The starting design is a nanobody that sits against a mostly helical face of a Clostridia YlxR family protein, touching it with all three CDR loops and part of its framework.

Target: MPRIKKIPKRICVGCKETKNKKEMIRIVRTPDGEVKIDITGKMSGRGAYICRSKECLQTALAGKYLERALQVELPQDLAVDLEKMILGESS

Starting nanobody: QVQLQESGGGLVQPGGSLRLSCAASGDVSRIKVMGWYRQSPGKQRELVATIANDGGTYHVYSVKGRFTISRENAKNAWYLQMNSLKPEDTGVYYCHAPLNPKEESWGQGTQVTVSS

Predicted starting complex, target first:
């Protein structure tokens, strides 16, 4: 029950700025220990967010920020999958 | 207003090495992270490696252990050392600087051909 009519915000692990949650991609470590892109926003588990931008993705990858936030090594295909999603946004 | 120019591509036999260079000019202080991409025949352009200003690096799985991205701060230059080259590495290699969510800079590309 929100008292304030604000859109939920989260910190991007790439740029470290607070942005609207809807403008970001959520990556989740599920209770089973798998790391997945959470397209619905409803998956259970520990989440991390990045902006839909190549800068934020590349920064997060180079700095190991997703691994740190999720406390797990990333799957081999995650970077490729994330970039494909961002390319669809940048046209 | 960031310009990038690649160099160092060429024809090489499998198992060989090449070193790509990317020189930046213009408002280079805006570059916080740089990446190398490649476009293989029949495929879309894909990330190969990226490096942040603090020295952190990431290499995609297919090149990890063979390619090394690096930066020379004094020259505003970035490099991709490519060892143990395979025919699958053939393509046009681009350096890339994302400047903000809506603005990015690409070099013109340098051809790398790995063929017997």
């Amino acid at each position: 029950m929100p008292r304030i009519k604000k859109i939920p915000k989260r910190i991007c692990v790439g740029c470290k700025e607070t942005k609207n949650k809807k403008e970001m991609i959520r990556i989740v470590r599920t209770p089973d220990g798998e790391v997945k892109i959470d397209i619905t926003g409803k998956m259970s588990g520990r989440g991390a967010y990045i902006c839909r931008s190549k800068e934020c993705l590349q920064t997060a990858l180079a700095g190991k920020y997703l691994e740190r936030a999720l406390q797990v090594e990333l799957p081999q295909d995650l970077a490729v999958d994330l970039e494909k999603m961002i390319l669809g946004e940048s046209s | 207003q960031v310009q990038l120019q690649e160099s160092g591509g060429g024809l090489v036999q499998p198992g060989g090495s090449l070193r790509l260079s990317c020189a930046a000019s213009g408002d280079v202080s805006r570059i916080k992270v740089m990446g190398w991409y490649r476009q293989s025949p029949g495929k879309q352009r894909e990330l190969v490696a990226t490096i942040a200003n603090d020295g952190g690096t990431y290499h995609v799985y297919s090149v990890k252990g063979r390619f090394t991205i690096s930066r020379e701060n004094a020259k505003n230059a970035w490099y991709l050392q490519m060892n143990s080259l395979k025919p699958e590495d053939t393509g046009v290699y681009y350096c890339h600087a994302p400047l903000n969510p809506k603005e990015e800079s690409w070099g013109q590309g340098t051809q790398v051909t790995v063929s017997s």

Every structure and binding verdict here comes from computation, not from experiment. Numbering is sequential along each chain and follows no antibody scheme.

At the center, binder Y37, T50 and H96 hydrogen-bond to target Q58. CDR2 lies along target L61, A62 and K64, while CDR3 covers target S53, K54 and E55. Each mutant is made from the running best, and its replacements, always in the binder, are carried forward only if it ranks better.

What does P98N+E104Y do, when P98 rests on target K54 and E55 and E104 forms a salt bridge with that lysine? Predicted binding is far weaker, and the mutant cannot be placed reliably. Losing the charge pair or the rigid proline could be responsible.

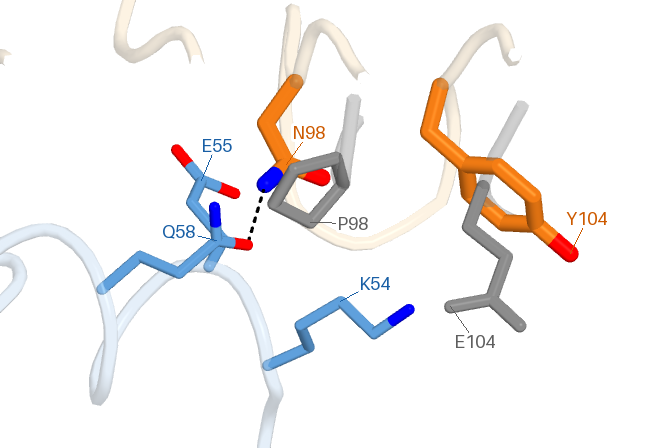
P98N+E104Y near target K54, E55 and Q58, with old side chains gray, new ones orange and target residues blue. Dashes in these pictures mark polar contacts in a single prediction; only those that persist from model to model count as bonds in the text.

Binder Y58 lies against target L61 and A79, and H96 touches target K54 while bonding to Q58, so how does Y58L+H96G fare? It ranks far worse, with no dependable pose. Removing both rings probably leaves gaps in the interface.

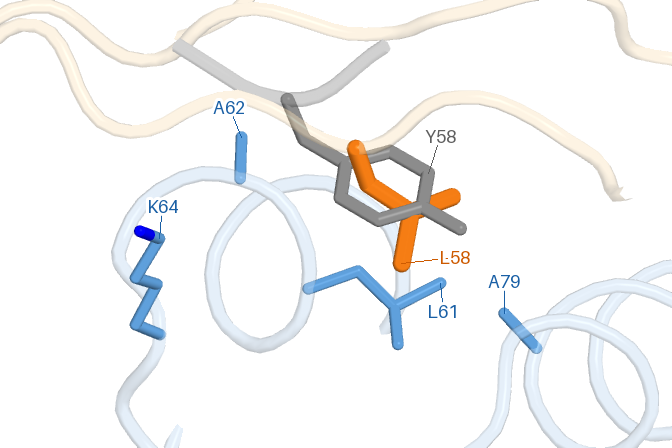
Y58L beside target L61, A62, K64 and A79.

What about P98Y alone, replacing the proline against target K54 and E55? Predicted affinity falls sharply, and the binding geometry is uncertain. Tyrosine may be too bulky for this spot.

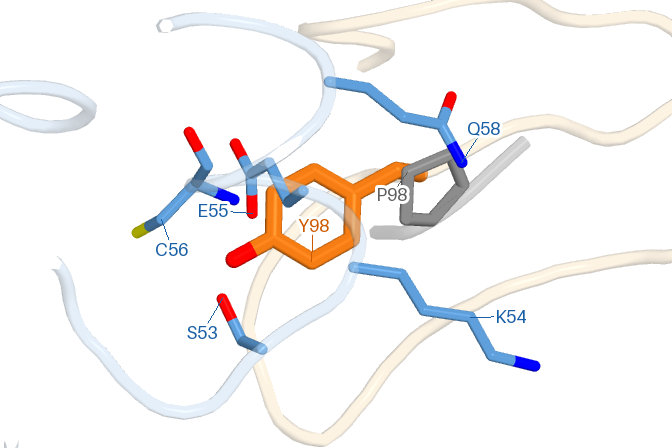
P98Y laid onto the earlier design's pose, near target S53, K54 and E55.

How does G56R do, at a glycine that only grazes target A62? It is predicted to destabilize the complex greatly. No convincing pose emerges, perhaps because a long, charged side chain cannot fit here.

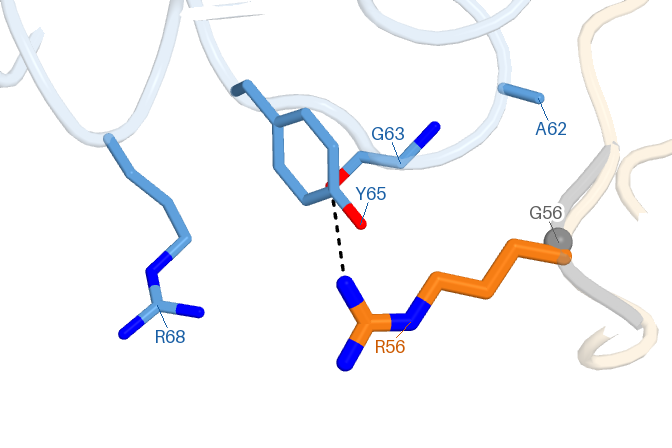
G56R near target A62, G63, Y65 and R68.

In CDR3, N100 brushes target E55 and P101 rests on target S53, so what comes of N100S+P101H? The mutant ranks better and becomes the running best. S100 remains marginal, but H101 hydrogen-bonds to target K19 and packs against target C51 and S53. Histidine offers both a flat surface and polar nitrogens, which plausibly suits this mixed patch.

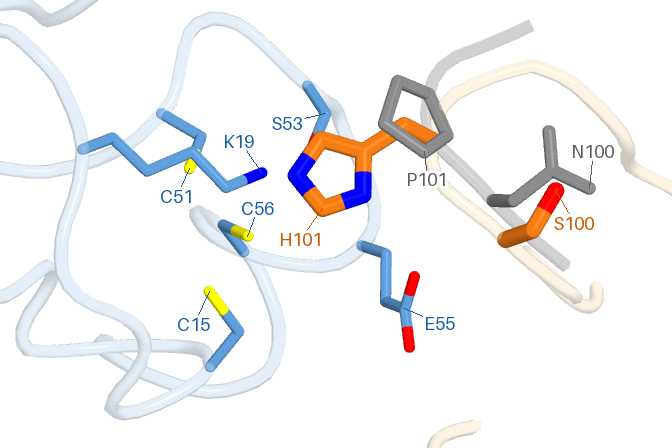
N100S+P101H with target K19, C51, S53 and E55.

What happens with Y58V+H96L, which replaces the tyrosine on target L61 and A79 and the histidine on target K54 and Q58? Predicted binding is much weaker, and no placement is trustworthy. Aliphatic side chains cannot supply histidine's hydrogen bond and may fit less well than the rings.

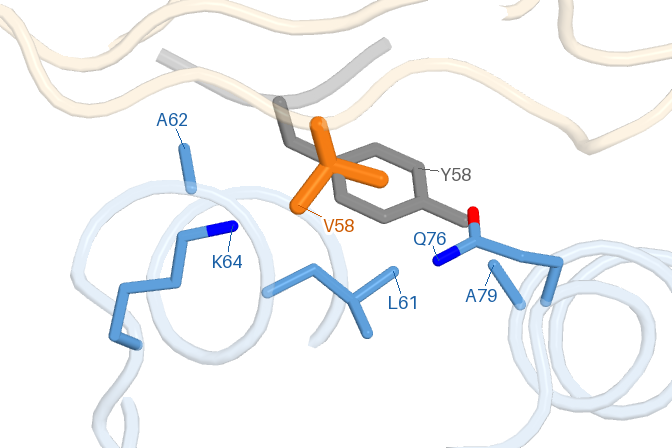
Y58V near target L61, A62 and A79.

G56 skims target A62, and the backbone of T57 hydrogen-bonds to target A62 and K64, so how does G56V+T57H rank? It ranks worse. V56 packs against target A62 and G63, but H57 hardly reaches A62 and the backbone bonds disappear. The added packing apparently fails to repay that loss.

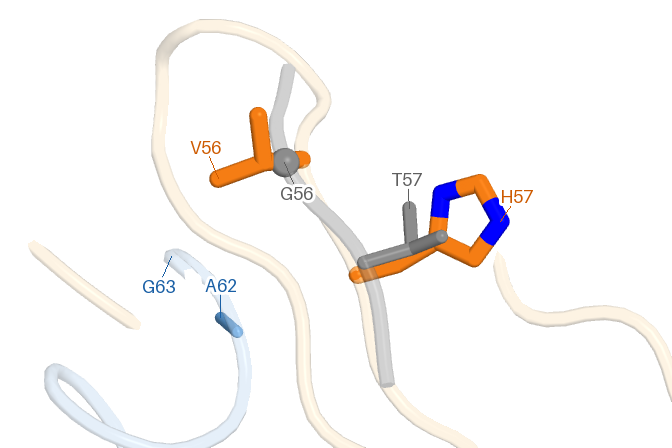
G56V+T57H beside target A62 and G63.

What does the smaller G56A do at that glancing contact with target A62? Predicted affinity falls. A56 presses on the target alanine, and binder T57, although unchanged, loses its backbone bonds. With the arginine and valine results, this suggests that glycine permits the close approach or loop shape those bonds need.

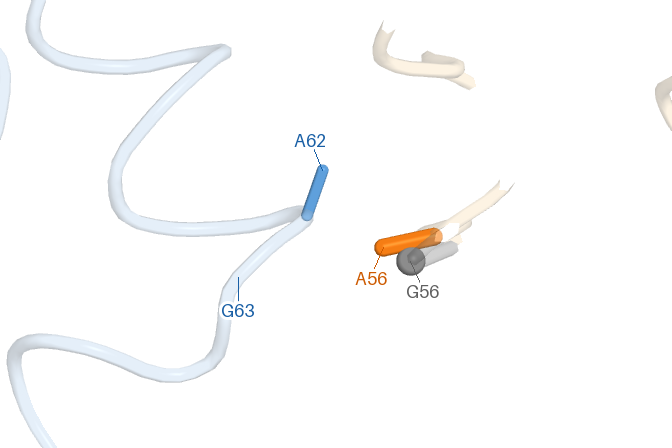
G56A beside target A62 and G63.

How does Y58R+P98E fare, putting charges where Y58 meets target L61 and A79 and P98 meets target K54 and E55? A large destabilization is predicted, without a reliable pose. Arginine may suit the nonpolar patch poorly, and glutamate may be repelled by target E55.

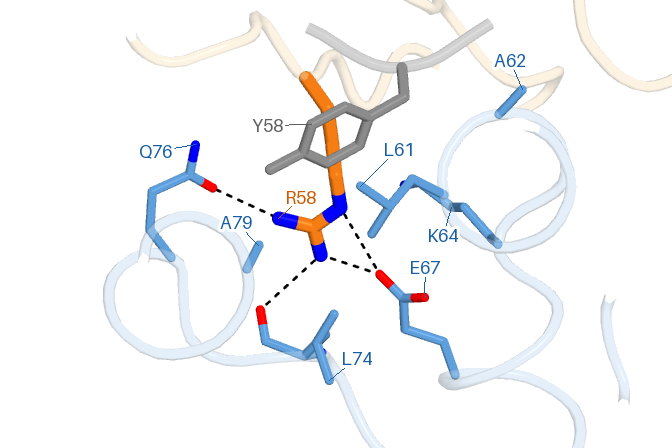
Y58R among target L61, K64, E67 and A79.

D54 and S100 only just reach target Y65 and E55, respectively, so what does D54L+S100N change? Predicted binding is about the same, and neither replacement is kept. L54 finds no lasting contact, N100 still brushes target E55, and H101 adds packing on target C56. Restoring asparagine at no evident cost points to P101H as the likely source of the earlier gain.

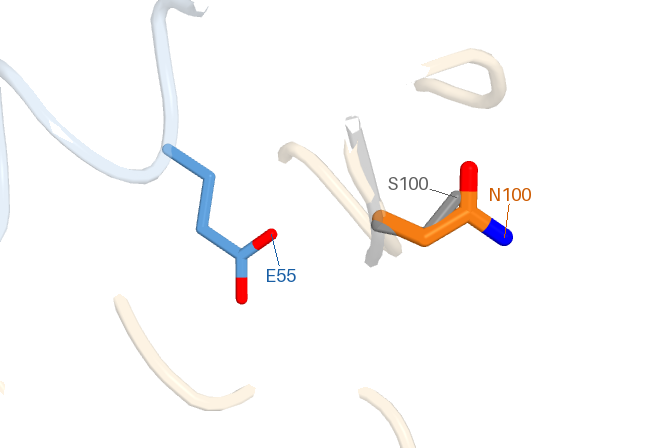
S100N next to target E55.

What follows from H96D+S100Y, given that H96 engages target K54 and Q58 while S100 grazes target E55? The mutant ranks worse. D96 forms a salt bridge with target K54 but gives up the bond to Q58, Y100 holds no steady contact, and H101 comes off target C51 and S53. These losses seem to outweigh the new charge pair.

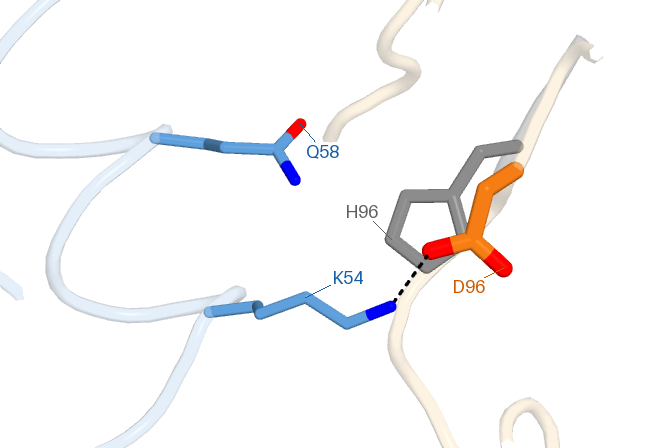
H96D with target K54 and Q58.

Binder A52 scarcely contacts target A62, so what does A52L do? Predicted affinity rises, and L52 joins S100 and H101 in the running best. The leucine lies against target T59 and A62, probably filling space along the helix and burying their methyl groups.

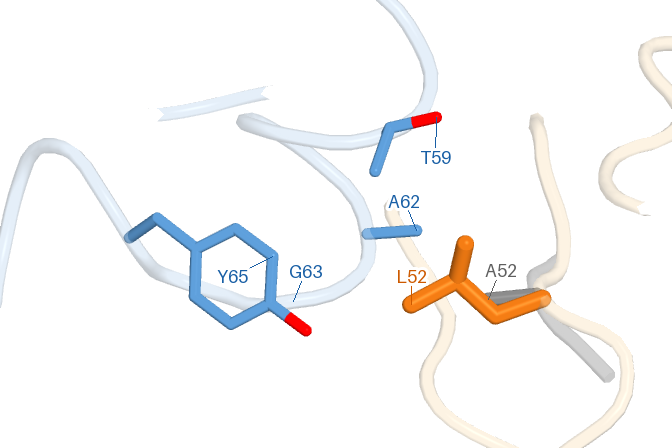
A52L near target T59, A62, G63 and Y65.

And G35L, at a glycine in faint contact with target Q58? This ranks far worse and yields no credible pose. Leucine likely crowds the target glutamine and the binder side chains bonded to it.

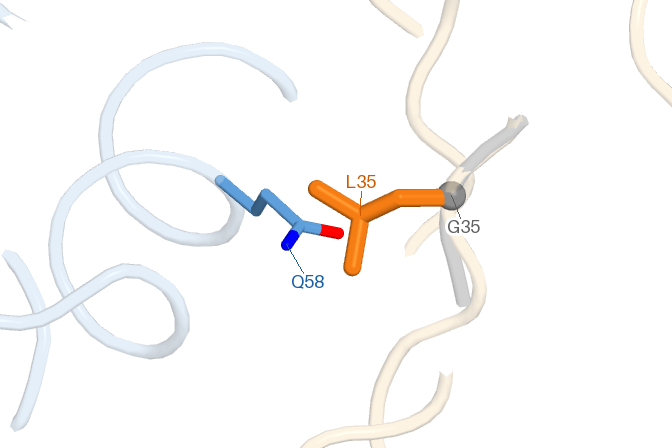
G35L laid onto the earlier design's pose, beside target Q58.

How does Y58D+E104D do, replacing the ring on target L61 and A79 and shortening the partner of target K54? Predicted binding is far weaker. D58 still touches target L61 and gains a salt bridge to target K64, but leaves A79, while D104 loses its salt bridge. Aspartate may be too short at either position.

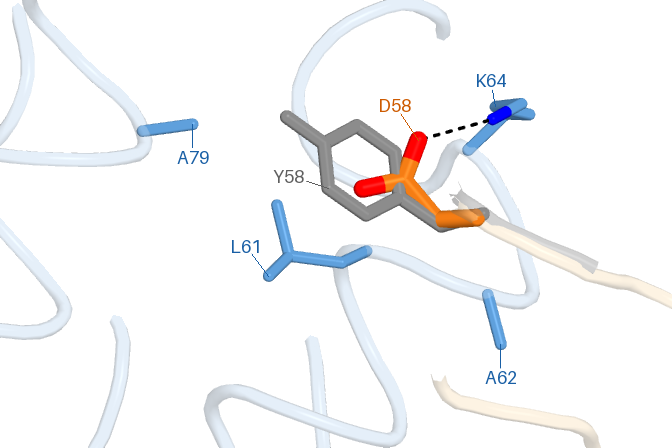
Y58D with target L61, K64 and A79.

With L52 on target T59 and A62, and H101 bonded to target K19, what does L52I+H101Y bring? It is predicted to destabilize the complex. I52 keeps the same partners, but Y101 has no stable contact and H96 loses its bond to target Q58. The tyrosine looks the likelier cause, though neither replacement is tested alone.

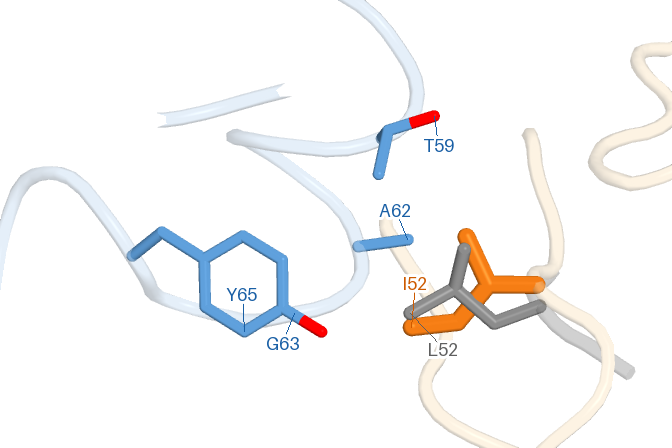
L52I near target T59 and A62.

What about V33Q+Y58L, where V33 leans on target Q58 and Y58 on target L61 and A79? Predicted affinity falls steeply. The pose is too uncertain for contacts to explain why, though both mutants containing L58 fare badly.

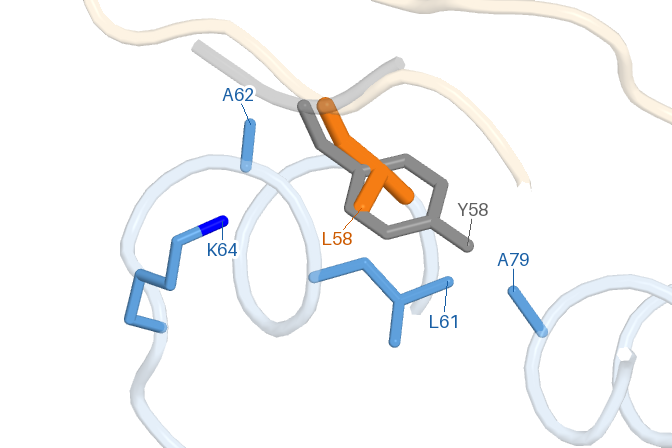
Y58L near target L61, A62 and A79.

How does Y58H+P98S fare, replacing the tyrosine on target L61 and A79 and the proline on target E55? Predicted binding is stronger, and both replacements enter the running best. H58 packs against target L61 and A62 and hydrogen-bonds to target E83, while S98 stays on target E55. Elsewhere, binder V33 shifts from target Q58 to E55, and binder Y37 and V60 gain packing on target Q58 and E83, respectively. Binder T57 loses its bond to target K64, and H96 its packing on target K54. A compact polar ring may suit this boundary between nonpolar and acidic surface, but the gain cannot be assigned to one replacement.

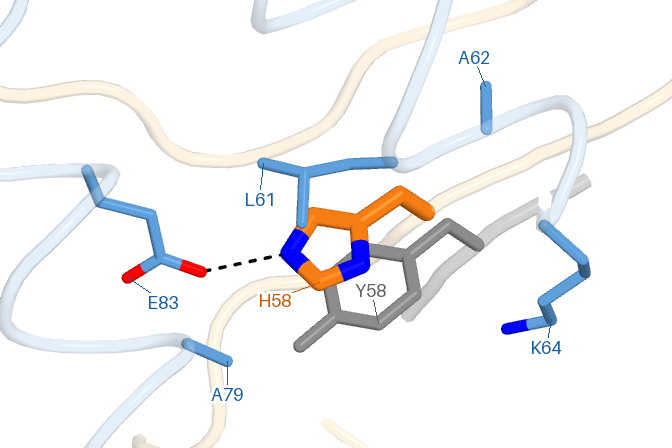
Y58H with target L61, A62 and E83.

What does L52F+S100R do, when L52 rests on target T59 and A62 and S100 skims target E55? It ranks far worse, with no well-defined pose. Phenylalanine may overfill the space that leucine occupies, or arginine may disturb CDR3.

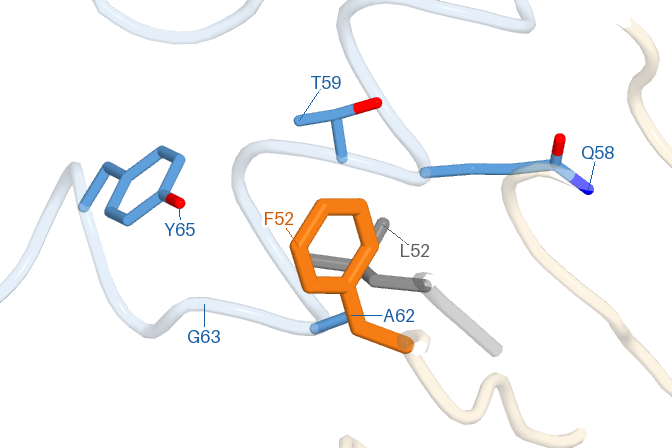
L52F among target Q58, T59, A62 and Y65.

The overall best design carries A52L+Y58H+P98S+N100S+P101H. It ranks far better than the start, and its interface is predicted with confidence.

Final nanobody: QVQLQESGGGLVQPGGSLRLSCAASGDVSRIKVMGWYRQSPGKQRELVATILNDGGTHHVYSVKGRFTISRENAKNAWYLQMNSLKPEDTGVYYCHASLSHKEESWGQGTQVTVSS

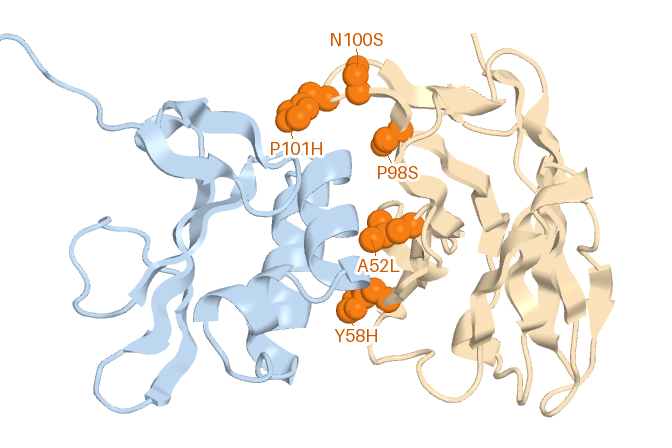
The whole final complex, with the target pale blue, the binder pale orange and side chains that differ from the start as orange spheres.

The predictions favor a binder that surrounds target Q58 with hydrogen-bonding side chains, here Y37 and T50, and leaves room at G35. In CDR2 they favor leucine at 52 against target T59 and A62, glycine at 56, a backbone bond from T57 to target A62, and a ring at 58, with histidine reaching both target L61 and E83. In CDR3 they favor keeping H96, a small residue at 98, a glutamate at 104 that reaches target K54, and histidine at 101, which in the final model nestles against target C15, C51, S53 and C56 and hydrogen-bonds to E55.

Binder positions 54 and 100 appear to contribute little. The predictions argue against bulk at 35 or 98, added side chains at 56 and, less certainly because they come in pairs, larger rings at 52 or 101 and aliphatic or charged residues at 58. They also disfavor new salt bridges that come at the expense of existing packing and hydrogen bonds.